The most distinctive residue at this site is the target's last one, a glycine at the tip of the Gly-Gly tail typical of its family. The target is a MoaD/ThiS family protein, and the binder is an 88-residue helical minibinder. Every structure and binding outcome here comes from computation rather than measurement.

Target sequence: MNADNLDITLTRGPDNSATVQITVRLFGTARRAAGLTHLEIAAPARCSERQLARLIQSSIPSLVGPVIDIDTLRLKTSHTFNLNGVAFIDGEVELRSGDEILLFSSQAGG

Starting binder: QSLKEIVEQAADMHRTVKKALKEQGGKMSKPFKKFIKPVLNKILGDLKRNAKKIKDPEKVFDDIRKVIKNPSEKGVRKFIKKMKKIAQ

In silico complex, binder last:
Amino acid sequence: MNADNLDITLTRGPDNSATVQITVRLFGTARRAAGLTHLEIAAPARCSERQLARLIQSSIPSLVGPVIDIDTLRLKTSHTFNLNGVAFIDGEVELRSGDEILLFSSQAGG
Amino acid sequence: QSLKEIVEQAADMHRTVKKALKEQGGKMSKPFKKFIKPVLNKILGDLKRNAKKIKDPEKVFDDIRKVIKNPSEKGVRKFIKKMKKIAQ
């Protein structure tokens, strides 16, 4: 018997299931600042508002200022994330591949 | 921002609404209404800032206000169809 075999059966599964593909859809100021209607990103399956803001900012730096606070790098209070049109994100959220995160102004007018 | 851009955003919102309703078995939930009302109010604000470009702006404002008061997929769809004609 070879002594070089790794005991792969004892290895915990990889954390690949912890990352999902989602679509961020942009409205209003966010759409204008980004120059995009949407983008696809990879996100943790268990994801916070703060993590979403960082992921989006890293893909679209032009959102820093008008949408993402330049000092805190968090979503400005003028904006909100919504999951699939059904739930506002106020902390951690469970994401699945194919989910849509809607990013829009939570305030009327400009 | 042009009327065409406002309509495009409304149409994209409507597509999102339809997808969400399909996932919820065709019924509009309280969380969905909490989502749709702020978006419709933003659109109303954009329309008000572009009132000079609208041939009967008070009627358009009243139309969207009715949808905001009682949101439904049919109401959003009808409003968007009217807006597409106005923007062309």
């Amino acid at each position: 018997m070879n002594a070089d075999n790794l005991d792969i059966t004892l290895t915990r599964g990889p954390d690949n299931s912890a990352t999902v593909q989602i679509t961020v859809r942009l409205f209003g100021t966010a759409r204008r600042a980004a120059g995009l209607t949407h983008l696809e990103i990879a996100a943790p399956a268990r994801c916070s508002e703060r993590q979403l803001a960082r992921l989006i900012q890293s893909s679209i730096p032009s959102l820093v200022g008008p949408v993402i606070d330049i000092d805190t790098l968090r979503l400005k209070t003028s904006h909100t994330f919504n999951l699939n049109g059904v739930a506002f994100i106020d902390g951690e959220v469970e994401l699945r591949s194919g989910d849509e995160i809607l990013l829009f102004s939570s305030q009327a007018g400009g | 921002q042009s009327l065409k851009e406002i309509v495009e955003q409304a149409a994209d919102m409507h597509r999102t609404v339809k997808k969400a309703l399909k996932e919820q078995g065709g019924k509009m939930s309280k969380p969905f209404k909490k989502f749709i009302k702020p978006v419709l109010n933003k659109i109303l604000g954009d329309l008000k800032r572009n009132a000079k470009k609208i041939k009967d702006p008070e009627k358009v404002f009243d139309d969207i206000r009715k949808v905001i008061k009682n949101p439904s997929e049919k109401g959003v769809r009808k409003f968007i169809k009217k807006m597409k004609k106005i923007a062309q």

Each trial is compared with the working design, meaning the best-ranked variant up to that point.

## Trial 1: K19R

K19R trades one positive side chain for another on binder helix 1. The starting binder has no reliably predicted placement, so K19 has no contacts to assign. In the prediction, K19R renders the binder less sticky toward the target. The placement stays uncertain, leaving no structural explanation, and K19 stays.

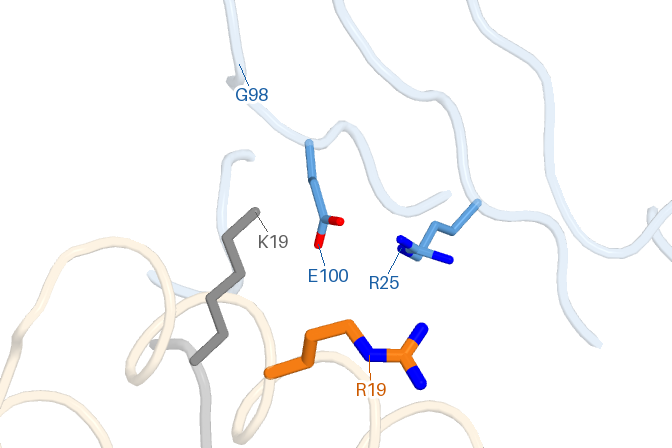
K19R, with the old side chain in gray, the new one in orange, and target R25, G98 and E100 in blue. Dashes in these pictures mark polar contacts in a single prediction; the text counts only contacts that most of the models share.

## Trial 2: F35M

What is modeled here is F35M, which replaces a helix 2 ring, whose partners are unknown, with a flexible chain. It appears to impair binding. Neither version docks convincingly enough to show why, and F35 stays.

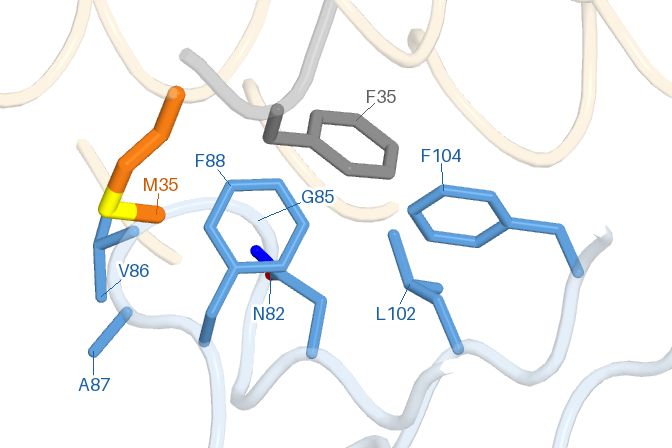
F35M, with target residues including N82, F88, L102 and F104.

## Trial 3: D12E and R15K

D12E and R15K both preserve charge on helix 1, where neither original residue has trustworthy contacts. Here's the takeaway: predicted binding deteriorates. With the docking still unresolved, neither substitution can be singled out, and both are dropped.

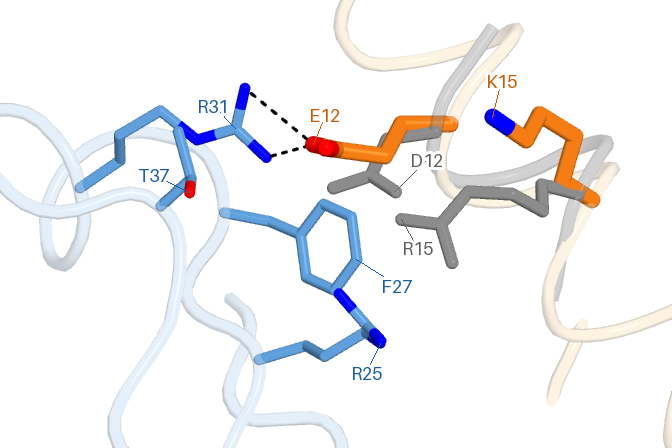
D12E and R15K, with target R25, F27, R31 and T37.

## Trial 4: E5D and P31N

E5D shortens an acid on helix 1, and P31N replaces a proline in helix 2. Neither old residue has a defined partner. Think of the pair as a large upgrade to predicted binding, and both are carried forward.

The binder now has a credible placement. Its D5 forms a salt bridge with target R31, while its N31 hydrogen-bonds to the backbone of target V86 and rests against F88. These contacts may help, as may the backbone freedom gained by removing proline, but the credit cannot be divided.

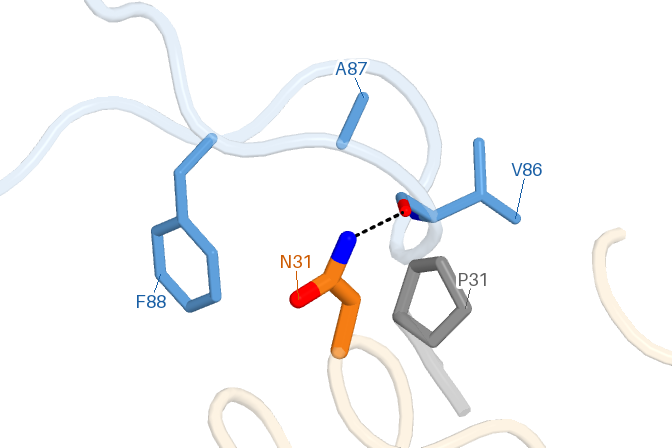
P31N, with target V86, A87 and F88.

## Trial 5: K34E and F35Q

K34E reverses a charge on helix 2, and F35Q makes its neighbor polar. K34 lies against target F88, and F35 against target F27, L102 and F104. The pair renders the modeled binder less sticky and is dropped.

E34 has no lasting contact. Q35 leaves the hydrophobic patch for the backbone of target V86, to which binder N31 loses its hydrogen bond. Uncovering the patch is a plausible cost, though the charge reversal may contribute.

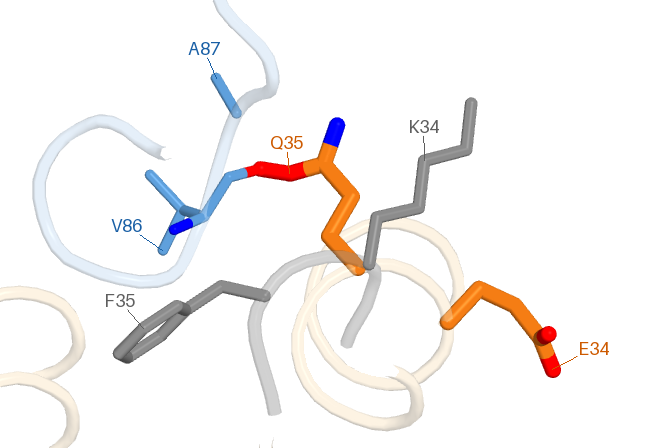
F35Q and K34E, with target V86 and A87 and the old binder laid onto the new pose.

## Trial 6: K42N

The helix 2 lysine replaced in K42N touches target G28 and hydrogen-bonds to T29, but also sits near the target's positive R32. As modeled, the substitution appears to enhance binding greatly, and it joins the working design.

N42 fits against target G28, S105 and G110, and hydrogen-bonds to the S105 backbone. Elsewhere, binder D12 gains a salt bridge with target R25. The short, neutral amide probably relieves repulsion while still offering a hydrogen bond.

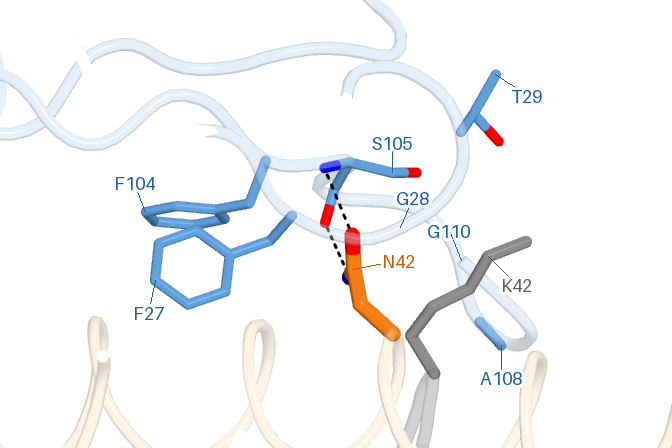
K42N, with target residues including G28, T29, S105 and G110.

## Trial 7: E8Q and M13I

E8Q and M13I alter helix 1, where E8 forms a salt bridge with target R31 and M13 leans on target F27. The takeaway is that computed binding deteriorates, so neither is kept. Q8 only grazes R31, while I13 still meets F27. The lost charge pair is a likely cause, but isoleucine's branching may also suit the helix less well.

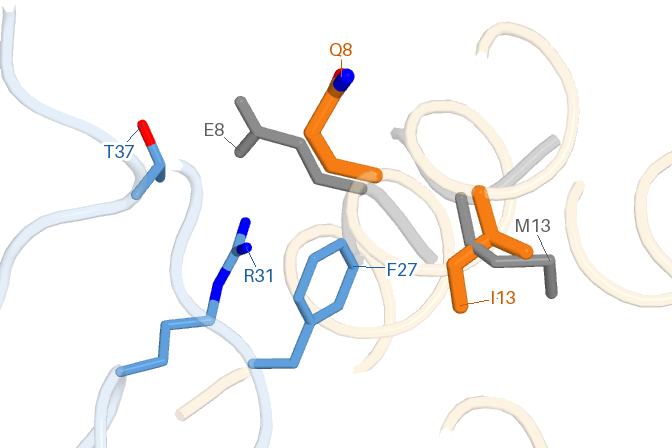
M13I and E8Q, with target F27, R31 and T37.

## Trial 8: Q9W

Q9, on helix 1, hydrogen-bonds to the backbone of target G28 and lies along target R31. Think of Q9W as a large downgrade to predicted binding, so Q9 stays.

W9 touches target F27, G28 and R31, but the bond to G28 is gone, and binder D5 and D12 lose their salt bridges with R31. The bulky ring seems to disrupt a polar network worth more than its added packing.

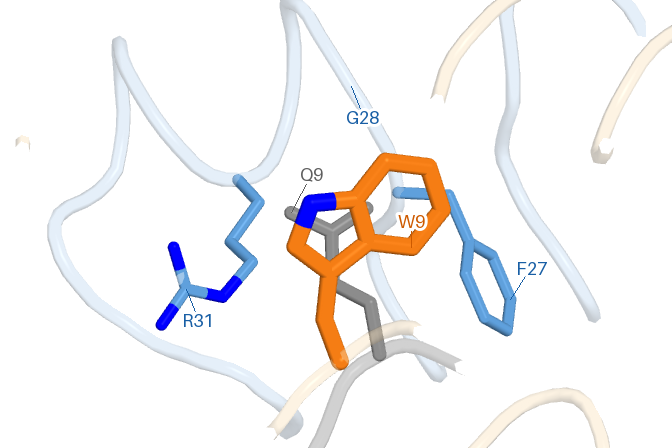
Q9W, with target F27, G28 and R31.

## Trial 9: M13L

M13L changes the helix 1 methionine that rests on target F27. It renders the binder stickier in the prediction and is carried forward.

L13 hardly reaches F27, yet binder F35 gains contact with target N82 and F88. The benefit may be indirect: leucine favors helices and could let the neighboring helix settle better.

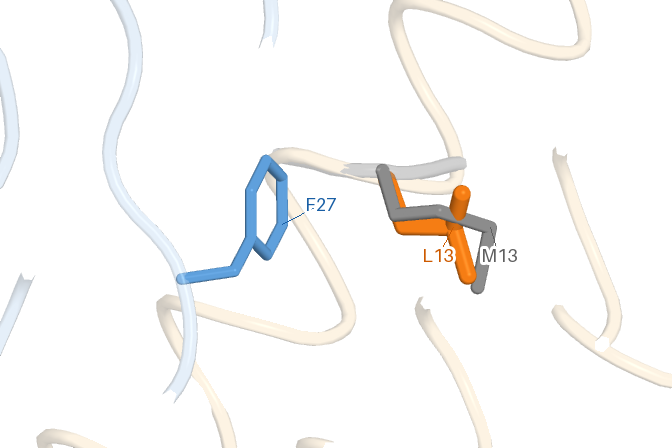
M13L, with target F27.

## Trial 10: Q1D and G45Q

Q1, at the binder's N-terminus, touches target R32, while G45 on helix 2 just brushes target G109. What is modeled is Q1D with G45Q, and the pair appears to leave binding about the same. Neither is adopted.

D1 finds no stable partner. Q45 hydrogen-bonds to the backbone of target G109 and G110, but binder R49 loses its own bond to G109. Gains and losses may cancel.

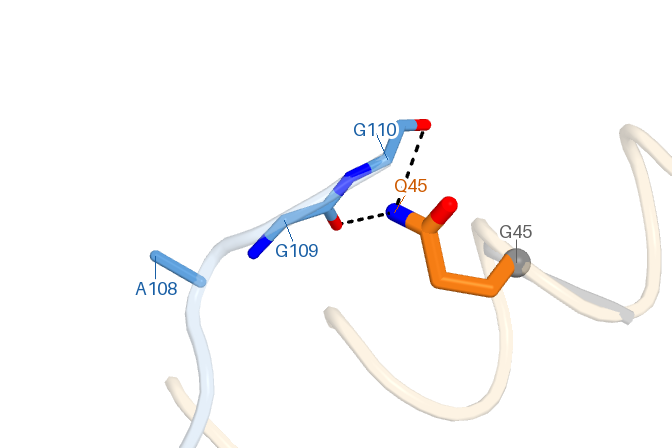
G45Q, with target A108, G109 and G110.

## Trial 11: D46Q

D46Q neutralizes the helix 2 acid that forms a salt bridge with target R32. Here's the takeaway: predicted binding deteriorates sharply, and D46 stays.

Q46 touches target G28 instead, and binder F35 loses contact with target G85 and L102. Changes that far along the helix suggest that the salt bridge helps position it.

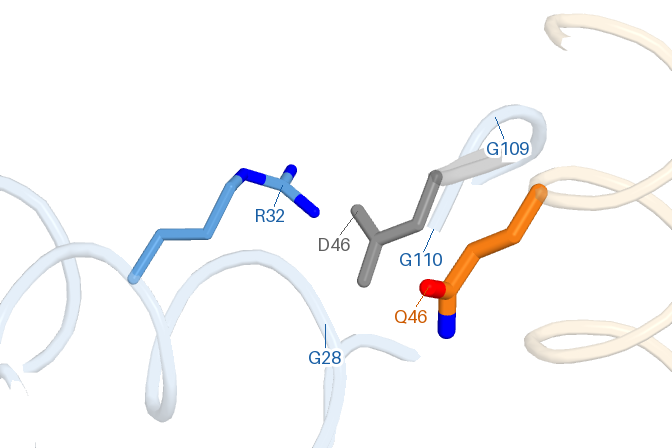
D46Q, with target G28, R32, G109 and G110.

## Trial 12: K34M and N41V

K34M and N41V make helix 2 more hydrophobic at positions that only skim target F88 and G110, respectively. Think of them as a downgrade to modeled binding, and both are dropped.

M34 still hardly meets F88, V41 touches target A108, and binder F35 loses F88. Valine's weak helix preference could contribute, but the contacts give no clear explanation.

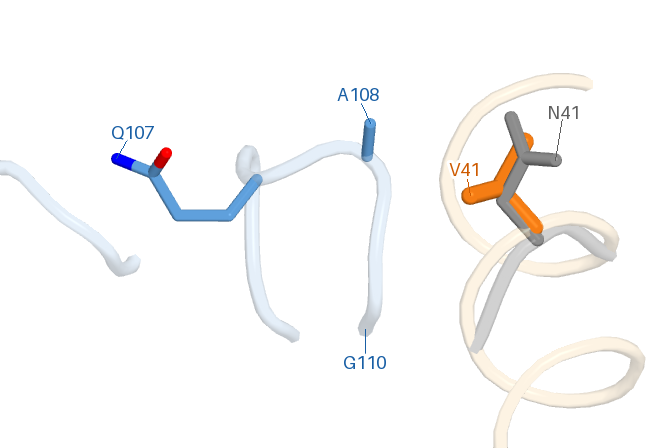
N41V, with target Q107, A108 and G110.

## Trial 13: V39L

V39L enlarges a helix 2 residue seated against target F27 and F104. It is predicted to render the binder less sticky, so V39 stays. L39 has the same partners, so the contacts don't explain the result. The space may simply fit valine better.

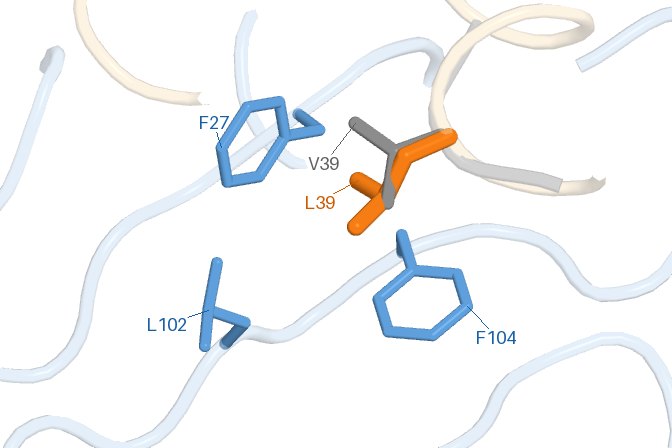
V39L, with target F27, L102 and F104.

## Trial 14: F35Y

Binder F35 now nestles among target N82, G85, F88, L102 and F104. What is modeled is F35Y, the addition of a hydroxyl, and it appears to impair binding severely. F35 stays.

Y35 lies along target G85, V86, A87 and F88, away from L102 and F104. The hydroxyl probably lacks room or a polar partner in the original seat, displacing the ring.

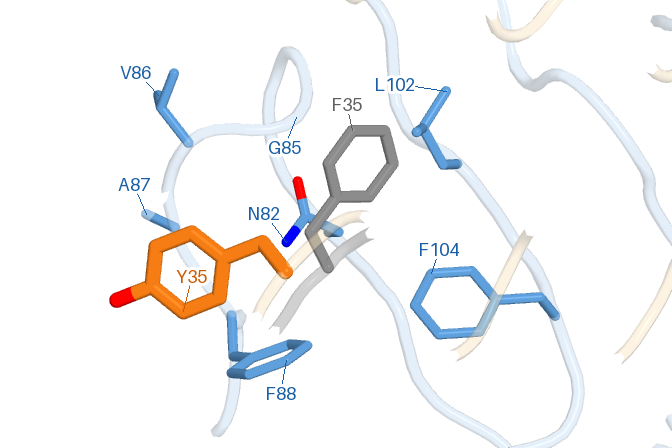
F35Y, with target residues including G85, V86, F88, L102 and F104.

## Trial 15: D46V

D46V puts a branched hydrophobe in place of the acid paired with target R32. The takeaway is that computed binding deteriorates steeply, and D46 again stays.

V46 makes no persistent contact, and the binder also loses the D5 salt bridge to target R31 and the T16 hydrogen bond to target E100. Since glutamine and valine both fare badly, the negative charge is likely what matters.

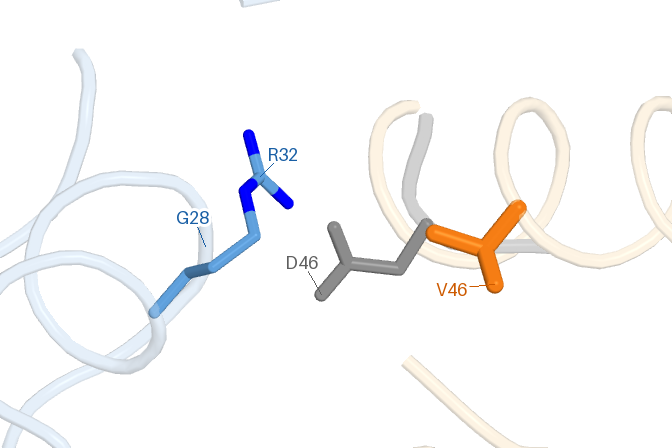
D46V, with target G28 and R32.

## Trial 16: F35M

F35M returns, now in a working design whose F35 sits among target N82, G85, F88, L102 and F104. Think of it as a neutral substitution for predicted binding, which leaves F35 in place.

M35 keeps all those partners, suggesting that a flexible nonpolar chain can stand in for the ring. It ranks worse in the uncertainly docked starting binder, so this tolerance seems to depend on context.

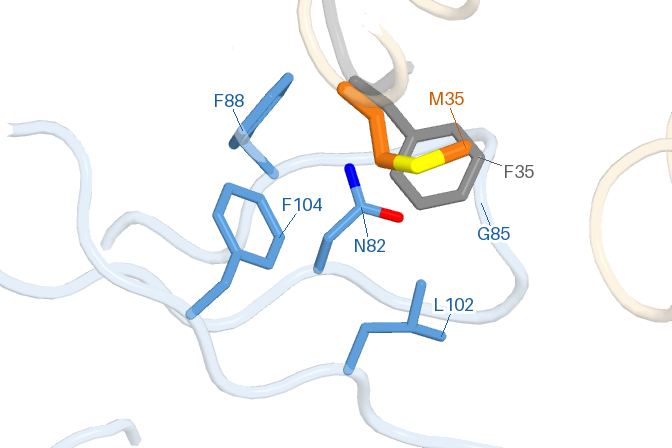
F35M, with target N82, G85, F88, L102 and F104.

## Trial 17: Q1Y

Q1Y puts a ring on the binder's first residue, which touches target R32. It renders the modeled binder less sticky and is dropped. Y1 still meets R32, but binder D5 loses its salt bridge with target R31, and binder F35 loses target F88. The ring may nudge the binder out of position.

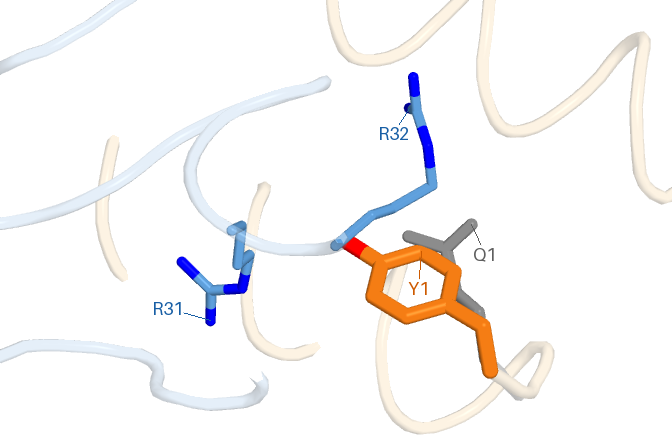
Q1Y, with target R31 and R32.

## Trial 18: P38L

P38 sits within helix 2, against target F104. What is modeled here is P38L, and it appears to enhance binding, so it joins the working design.

L38 keeps F104 and also reaches target F88 and S106, while binder F35 gives up F88. Leucine probably covers this aromatic surface more fully, and it restores the backbone NH that proline lacks, which may steady the helix.

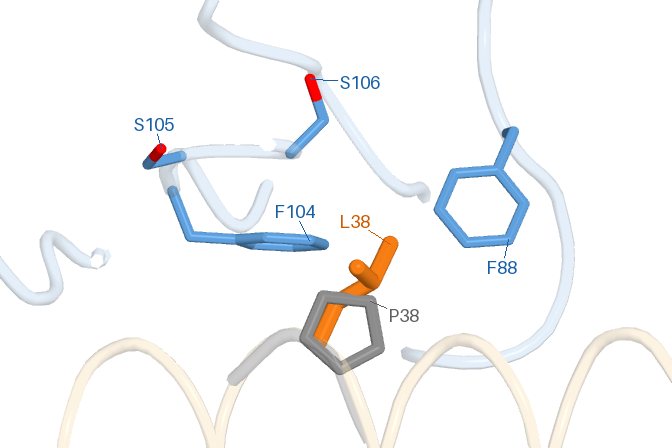
P38L, with target F88, F104, S105 and S106.

## Trial 19: D12E

D12E lengthens a helix 1 acid that touches target R25 and F27 and forms a salt bridge with target R31. Here's the takeaway: predicted binding holds steady, and D12 stays. E12 pairs with both R25 and R31 but no longer touches F27, which may be an even trade.

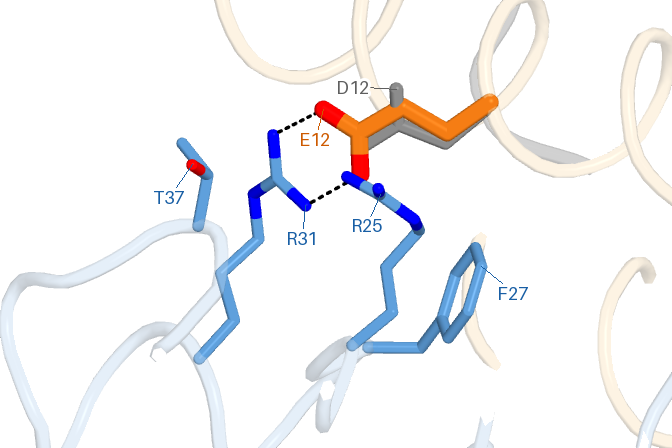
D12E, with target R25, F27, R31 and T37.

## What this target wants

The best design overall carries E5D, M13L, P31N, P38L and K42N, and its predicted binding ranks far above that of the start.

Final binder: QSLKDIVEQAADLHRTVKKALKEQGGKMSKNFKKFIKLVLNNILGDLKRNAKKIKDPEKVFDDIRKVIKNPSEKGVRKFIKKMKKIAQ

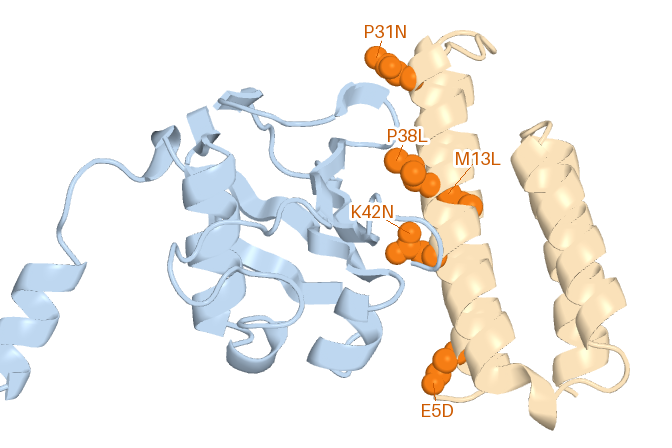
The final complex, with the target in pale blue, the binder in pale orange, and side chains that differ from the start as orange spheres.

The predictions favor a nonpolar face on helix 2, with binder positions 35, 38 and 39 covering the target's strand residues F27, F88, L102 and F104. That means phenylalanine at 35 (or methionine, once the binder is well seated), leucine at 38 and valine at 39. On helix 1, leucine is preferred to methionine at 13 despite little direct contact.

Around that core, they favor polar partners. Binder E8 and an acid at 12 pair with target R31, and binder D46 pairs with target R32. Binder Q9 and N42 hydrogen-bond to the target backbone at G28 and S105, while binder T16 and R49 bond to target E100 and G109. Binder D5 and N31 arrive together with a large predicted gain, though neither is a steady contact in the final complex.

The predictions argue most strongly against removing the acid at binder position 46, putting tryptophan at 9 or adding a hydroxyl to the ring at 35. They also disfavor lysine at 42, close to target R32, where a small neutral amide fares far better.